The target is an SMI1/KNR4 family protein from Nocardiopsis. Its binding site combines helical surface with exposed loops, and mixes nonpolar side chains with charged groups and accessible backbone. Every structure and outcome described here comes from a model's prediction of the interface, and none from experiment.

Target sequence: MIIMDELDRVRFGPTGEAPSVMVRMDVNPLSDAGEYACRLRRVLTSVIAIGSFQGFECEHFDHSSLPGWFLTSFCDTEPVEGSADDLVLQGCENYYRHRQGDIWGVHEWISLFDPEDRRWSWWDVVGSDGGGVSVFVDTRGEPVVPFEELWWMLYATGARSVSGPVLATSDDWEAGKRLR

Starting minibinder, 74 residues: RRRFEYVVLDEDDPEEAAILANADGMPPSEVIARRLRHLQRRYAAGEVDWEEFREKKKALMEQFPAAIREEQAQ

This is the structural model for those sequences.
Amino acid sequence: MIIMDELDRVRFGPTGEAPSVMVRMDVNPLSDAGEYACRLRRVLTSVIAIGSFQGFECEHFDHSSLPGWFLTSFCDTEPVEGSADDLVLQGCENYYRHRQGDIWGVHEWISLFDPEDRRWSWWDVVGSDGGGVSVFVDTRGEPVVPFEELWWMLYATGARSVSGPVLATSDDWEAGKRLR
Amino acid sequence: RRRFEYVVLDEDDPEEAAILANADGMPPSEVIARRLRHLQRRYAAGEVDWEEFREKKKALMEQFPAAIREEQAQ
């Protein structure tokens, strides 16, 4: 199943031949690149699993498997004890600053990961020079697609800034440092 | 000079009053962050229920984007 392949790529990294052309986003994390990537994979694994198990048409997702620290980023979620996270708060502020974006509700955000609506598929996250992180997604040949749910995730996980999107090759991805 | 108009939530709350009384000395986003942390402490202490917490959290967070943009206009 195509979404199970994507979940495996998030959890374990991609196998097989990469798309020849992808889209890259470059993250300047607020934390260590490896730690950022680990946090990012945890969030992405959870949201894909929630939608896959419960159905993306679900009116009220059970979002309890999302990390508590990430849940604090949404306007409509209950706080989890001990989950105050300065990286999340700073990332959200940077999102508002750099993307001119707005607040998010958790169910709205989850619903946008529906493969029928989402115009990108996850490929990988790798280290870049200078302690940065590069995110690669497959847009199936489309140069411009909506990324609003991805932008929120990248920032709220703990980004100072995110640049791109830019077209990238499989060679660009292969040159990155593995963050595991 | 402060231009930001903060949402009014709990006029009788001494901590809210203290935060707002010192608002001129802080960026608007820091004022909102302190109010959110205070609201979270009240919820954890059982002083507000979930419905009241949800409404107030949303009201405060709705001001975050505008607060950040006000700071950038400096």
């Amino acid at each position: 199943m195509i979404i199970m392949d994507e979940l495996d790529r998030v959890r374990f990294g991609p196998t097989g031949e990469a798309p020849s052309v992808m889209v890259r986003m470059d993250v300047n994390p607020l934390s260590d690149a490896g730690e950022y990537a680990c946090r990012l994979r945890r969030v992405l694994t959870s949201v894909i699993a929630i939608g896959s198990f419960q159905g993306f048409e679900c009116e009220h997702f059970d979002h309890s498997s999302l990390p508590g620290w990430f849940l604090t980023s949404f306007c409509d979620t209950e706080p989890v004890e001990g989950s105050a996270d300065d990286l999340v708060l700073q990332g959200c502020e940077n999102y508002y600053r750099h993307r001119q974006g707005d607040i998010w509700g958790v169910h709205e955000w989850i619903s946008l990961f529906d493969p029928e609506d989402r115009r990108w598929s996850w490929w990988d996250v790798v280290g870049s020079d200078g302690g940065g992180v590069s995110v690669f997604v497959d847009t199936r040949g489309e140069p411009v697609v909506p990324f609003e749910e991805l932008w929120w995730m990248l920032y709220a996980t703990g980004a100072r800034s995110v640049s791109g999107p830019v077209l990238a090759t499989s060679d660009d991805w292969e040159a990155g440092k593995r963050l595991r | 000079r402060r231009r930001f108009e903060y949402v009014v939530l709990d006029e009788d709350d001494p901590e809210e009053a203290a935060i707002l009384a010192n608002a001129d000395g802080m960026p608007p986003s820091e004022v909102i962050a302190r109010r959110l942390r205070h609201l979270q402490r009240r919820y954890a202490a059982g002083e507000v229920d979930w419905e009241e917490f949800r409404e107030k959290k949303k009201a405060l967070m709705e001001q975050f984007p505008a607060a950040i943009r006000e700071e950038q206009a400096q």

At the start, the binder's second helix and the beginning of its third meet the target loop from F74 to P79. The third helix continues across the target's helical E93, Y96 and R97 and the loop from Q100 to I103. Each variant changes binder residues in the template, the best design so far, and is compared with it.

The first variant combines E62->W and P65->I in the third helix. E62 rests against target I103, and P65 against target Y96, D102 and I103. The pair is predicted to impair binding. Both replacements keep their partners, and binder E30 and R37 gain salt bridges, but contacts with target C75, E78 and P79 are lost. Added bulk may shift the helix away from that loop.

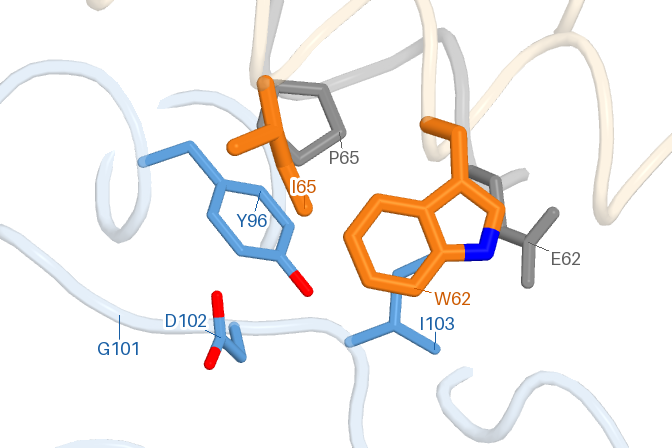
P65->I and E62->W beside target Y96, D102 and I103, with old side chains gray, new ones orange and target residues blue. Only one of the repeated predictions is pictured each time, with dashes for its possible hydrogen bonds; the text counts only contacts that most of the models share.

W50->F and Q72->E alter opposite ends of the third helix. W50 lies on target T77 and E78, while Q72 touches target R97 and hydrogen-bonds to its backbone. Predicted affinity is essentially unchanged, and the template stays. The smaller ring reaches only E78, and E72 trades the hydrogen bond for a salt bridge with R97, so gains and losses may cancel.

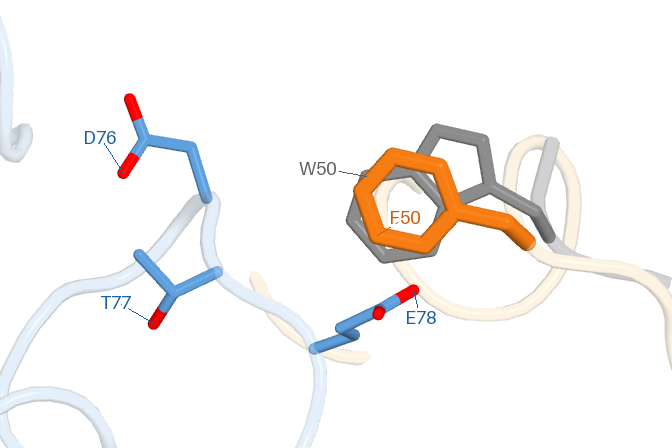
W50->F beside target D76, T77 and E78.

Next come Q40->Y, in the second helix, and E62->Q. The old residues touch target P79 and I103, respectively. This variant is expected to be a stronger binder and becomes the template. Y40 covers target S83 and A84 as well as P79, Q62 stays on I103, and binder K57 gains a hydrogen bond to the backbone of target L71. The ring's wider reach is a plausible cause, as is the removal of a negative charge facing an acidic target, but the two are not tested apart.

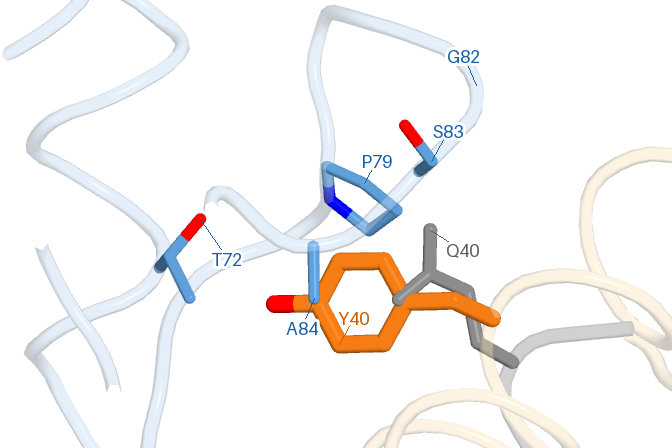
Q40->Y among target T72, P79, G82, S83 and A84.

W50->F now accompanies M61->K, which replaces a methionine lying against target F74 and C75; W50 contacts target T77 and E78. Predicted affinity decreases sharply, and the model finds no reliable placement for the binder. Burying a charge on a nonpolar patch would be costly, though the smaller ring at 50 may contribute.

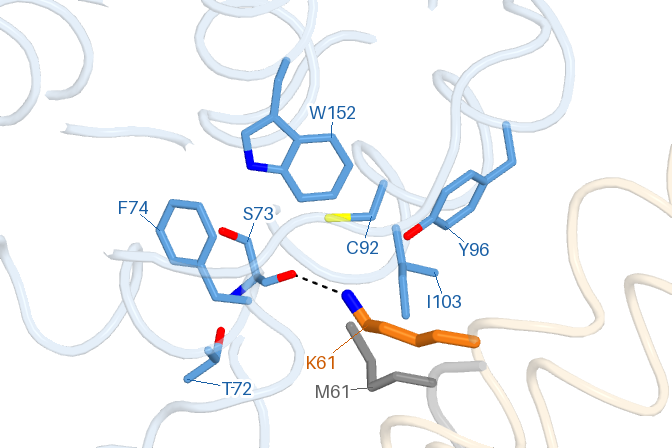
M61->K near target F74, Y96, I103 and their neighbors.

Q62->F and P65->L revisit the residues beside target I103, where P65 also meets target Y96 and D102. By the model, the variant is much less likely to bind. F62 keeps I103, L65 loses D102, and binder K57 loses its bond to target L71. A compact proline may fit this spot better than a longer side chain.

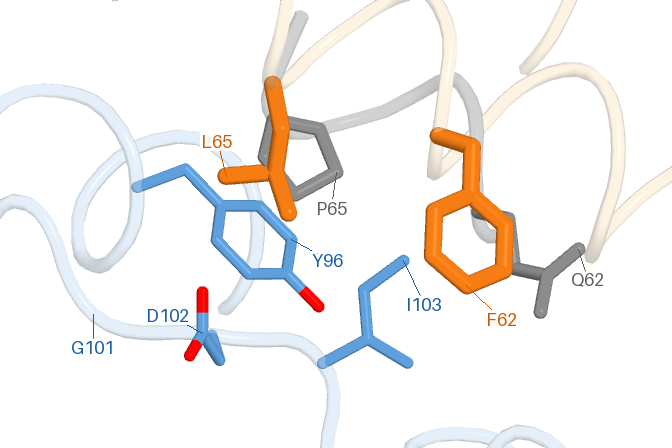
P65->L and Q62->F beside target Y96, G101, D102 and I103.

I68->L and E71->W fall late in the third helix. I68 sits against target E93, Y96 and R97, and binder E71 forms a salt bridge with R97 in this template. The changes are predicted to impair binding severely. L68 retains the same neighbors, but W71 finds no lasting partner, and binder Y43 loses hold of target E78. Giving up a charge pair for an unused ring probably explains part of the loss.

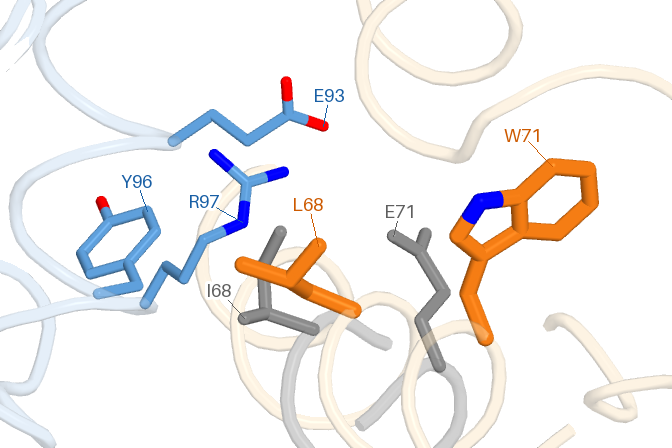
I68->L and E71->W near target E93, Y96 and R97.

R37->L replaces a second-helix arginine paired with target D86, and K58->E a lysine touching target C75. A far weaker binder is expected, and no dependable bound structure emerges. Both changes remove positive charge, and the likely costs are the missing salt bridge and a new carboxylate near an acidic loop.

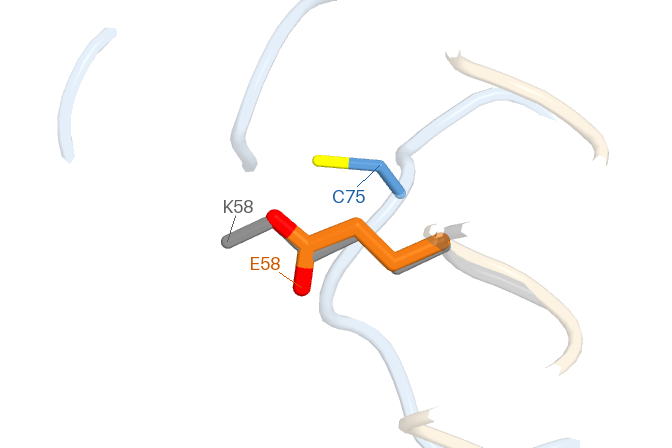
K58->E beside target C75.

In the variant with F53->Y and Q72->D, the old phenylalanine rests on target P79, and the glutamine hydrogen-bonds to target Q100 and the R97 backbone. Predicted affinity falls steeply. Y53 still meets P79, while D72 exchanges those hydrogen bonds for a salt bridge with R97, and binder Y40 leaves target A84. The added hydroxyl may fit poorly, and aspartate is also less favorable in a helix.

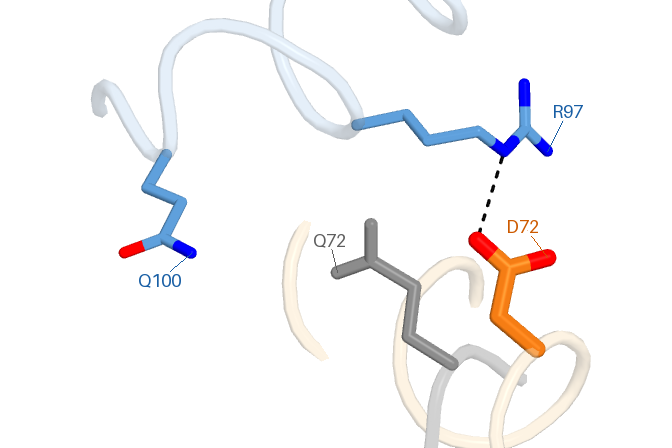
Q72->D beside target R97 and Q100.

F53->H and F64->M replace phenylalanines that contact target P79 and the target's E93 and Y96, respectively. The model makes this variant far less likely to bind. Both new residues keep those partners, but the salt bridge from binder R37 to target D86 disappears, as does the contact of Y40 with target S83. The local contacts do not explain so large a decline.

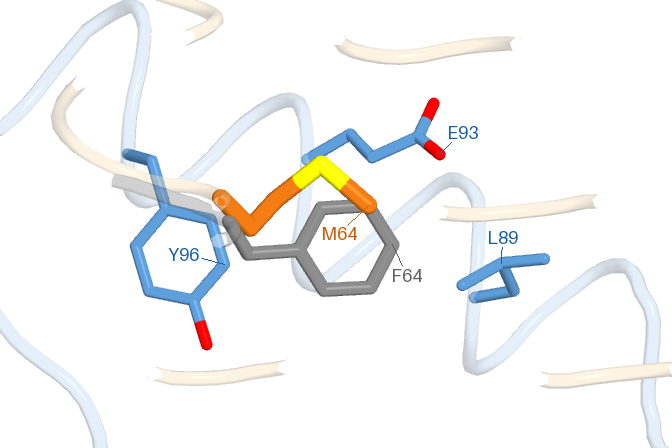
F64->M near target L89, E93 and Y96.

R54->F and Q62->Y add rings to the third helix, where R54 only grazes target C75 and Q62 touches target I103. Together they are predicted to impair binding greatly. F54 meets target D76 and Y62 reaches C75 as well as I103, while binder W50 loses target T77. Phenylalanine is probably a poor partner for aspartate, and extra contact need not mean better fit.

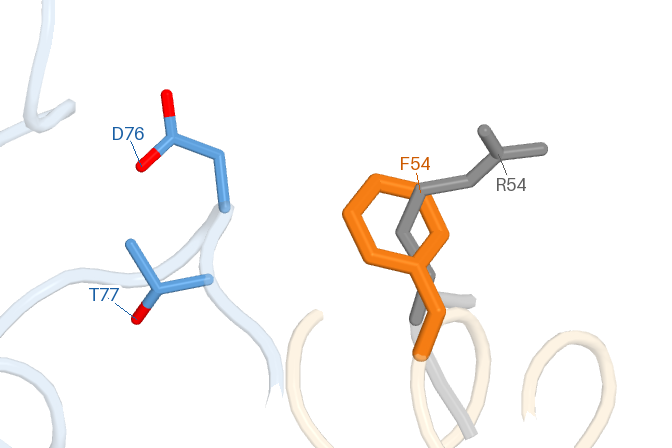
R54->F beside target D76 and T77.

K57->D is paired with Q72->E. K57 lies against target C75 and hydrogen-bonds to the target backbone at L71, F74 and T77 and to the T77 side chain; Q72 bonds to target R97 and Q100. Predicted affinity drops markedly, and the model cannot settle on a binding arrangement. A lysine ammonium group suits a cluster of oxygen atoms, which a short, negative aspartate would repel, making K57->D the likelier cause.

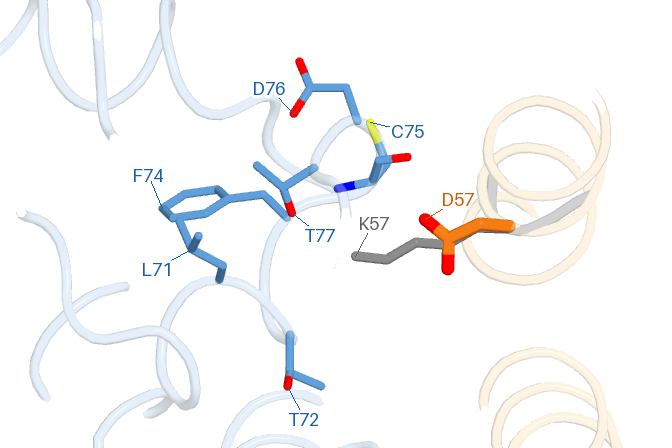
K57->D, with the variant overlaid on the template's pose, among target L71, T72 and F74 to T77.

F53->Y returns with I68->M, changing the residues that meet target P79 and the target's E93, Y96 and R97. The result is expected to be a much weaker binder, with no trustworthy position on the target. A hydroxyl at 53 and a more flexible chain at 68 could each disturb close packing.

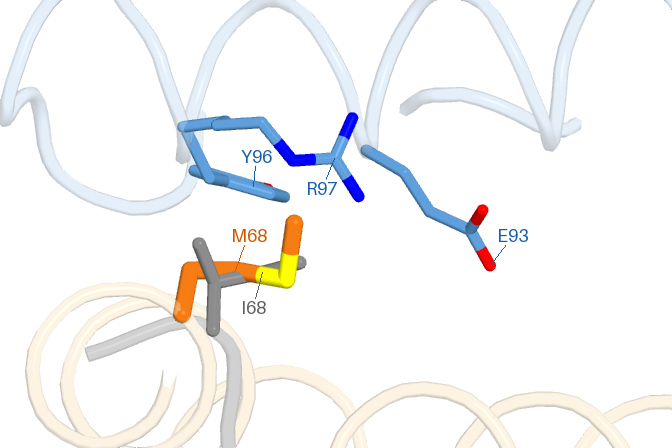
I68->M beside target E93, Y96 and R97.

K58->L and F64->H replace the lysine on target C75 and the phenylalanine on target E93 and Y96. The pair is predicted to improve binding, and both changes join the template. L58 offers C75 a nonpolar partner, while H64 keeps its ring contacts and adds a hydrogen bond to E93. Binder M61 also reaches target I103, and Y40 bonds to the backbone of target T72. Each replacement seems to match its surroundings better, though their shares are unknown.

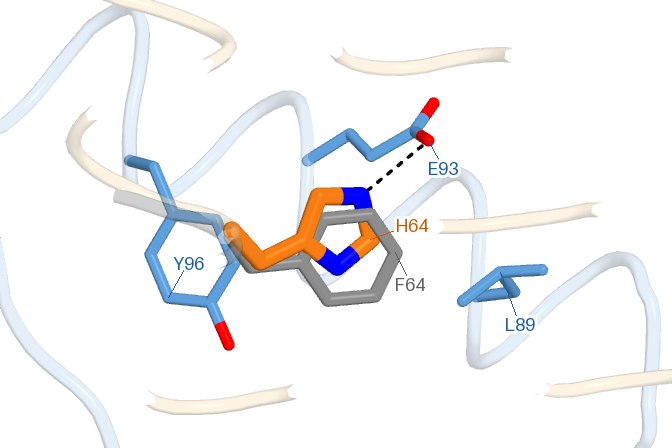
F64->H near target L89, E93 and Y96.

W50->F and Q72->E are tried again on this template, where W50 still contacts target T77 and E78, and Q72 target R97. This time predicted affinity decreases greatly. As before, F50 loses T77 and E72 forms a salt bridge, but now binder Y40, Y43 and K57 also lose contacts with target P79, E78 and C75. Tolerance for a pair of changes apparently depends on the rest of the interface.

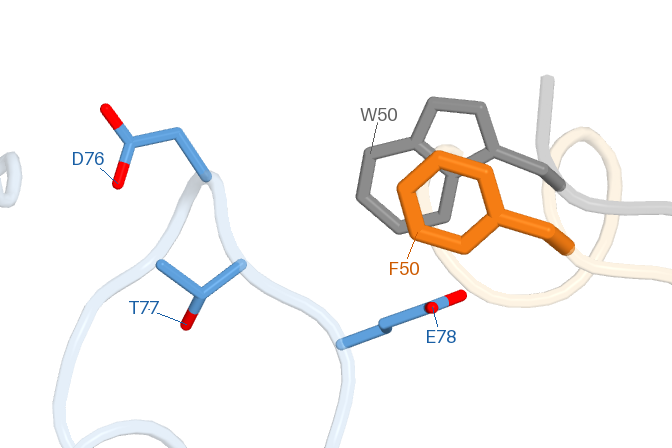
W50->F next to target D76, T77 and E78.

R54->K alters a residue with no stable target contact in this template, and P65->I one that touches target Y96 and I103. The variant is less likely to bind, by the model. K54 brushes target C75 and I65 adds target D102, but binder K57 loses C75 and its hydrogen bonds to target T77. Since K57 also loses C75 in the earlier I65 variant, replacing the proline may reposition the helix.

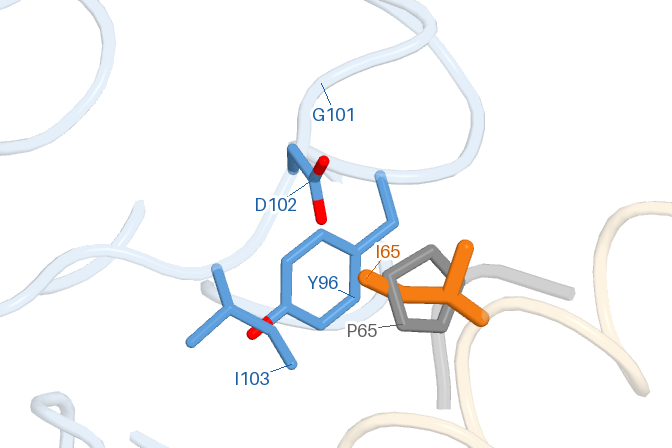
P65->I beside target Y96, G101, D102 and I103.

L58->I and H64->R change the leucine on target C75 and the histidine that contacts target Y96 and bonds to E93. A much weaker binder is expected. I58 keeps C75, but R64 leaves E93 and bonds to the backbone of target L89. Binder M61 loses target F74, and binder E71 its salt bridge. Arginine may be too long to pair with E93 from here, despite its complementary charge.

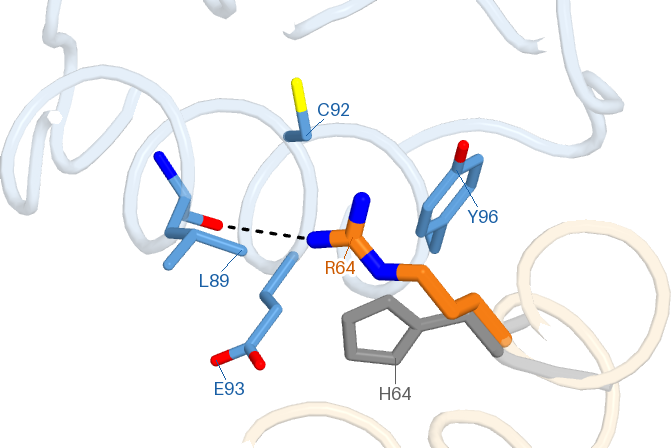
H64->R among target L89, C92, E93 and Y96.

The best design overall carries Q40->Y, K58->L, E62->Q and F64->H. It is predicted to bind far better than the starting design, and its interface is modelled with confidence.

Final sequence: RRRFEYVVLDEDDPEEAAILANADGMPPSEVIARRLRHLYRRYAAGEVDWEEFREKKLALMQQHPAAIREEQAQ

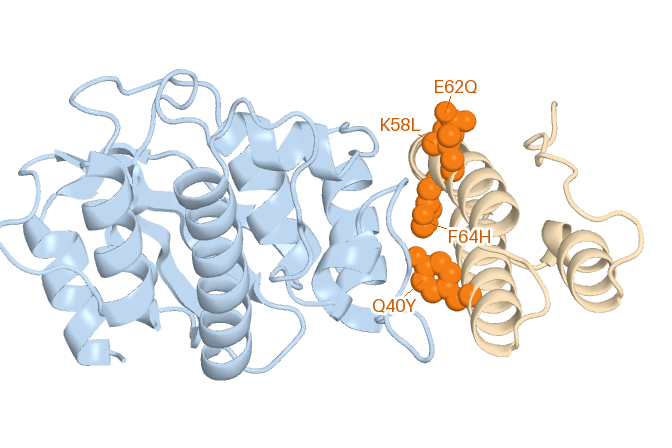
The final complex, with the target pale blue, the binder pale orange and side chains that differ from the start as orange spheres.

Because all changes come in pairs, preferences at single positions remain inferences. At the target's F74 to P79 loop, the predictions favor a binder with aromatic side chains: tyrosines at 40 and 43, tryptophan at 50 and phenylalanine at 53. They also favor lysine at 57 to bond with the loop's oxygen atoms, and nonpolar leucine at 58 and methionine at 61 over target C75 and F74. Around target Y96, they favor histidine at 64, which also bonds to target E93, with proline at 65 and isoleucine at 68. Polar binder residues complete the interface: R37 pairs with target D86, E71 and Q72 hold target R97, and R69 bonds to the target backbone at Q100 and G101.

The predictions disfavor acids at 57 or 58, lysine at 61, more polar rings at 53, aromatic rings at 54 or 62, larger side chains at 65, and removal of the salt bridges at 37 and 71. They favor matching each side chain's size and polarity to its patch while keeping the binder seated on both the loop and the helical surface.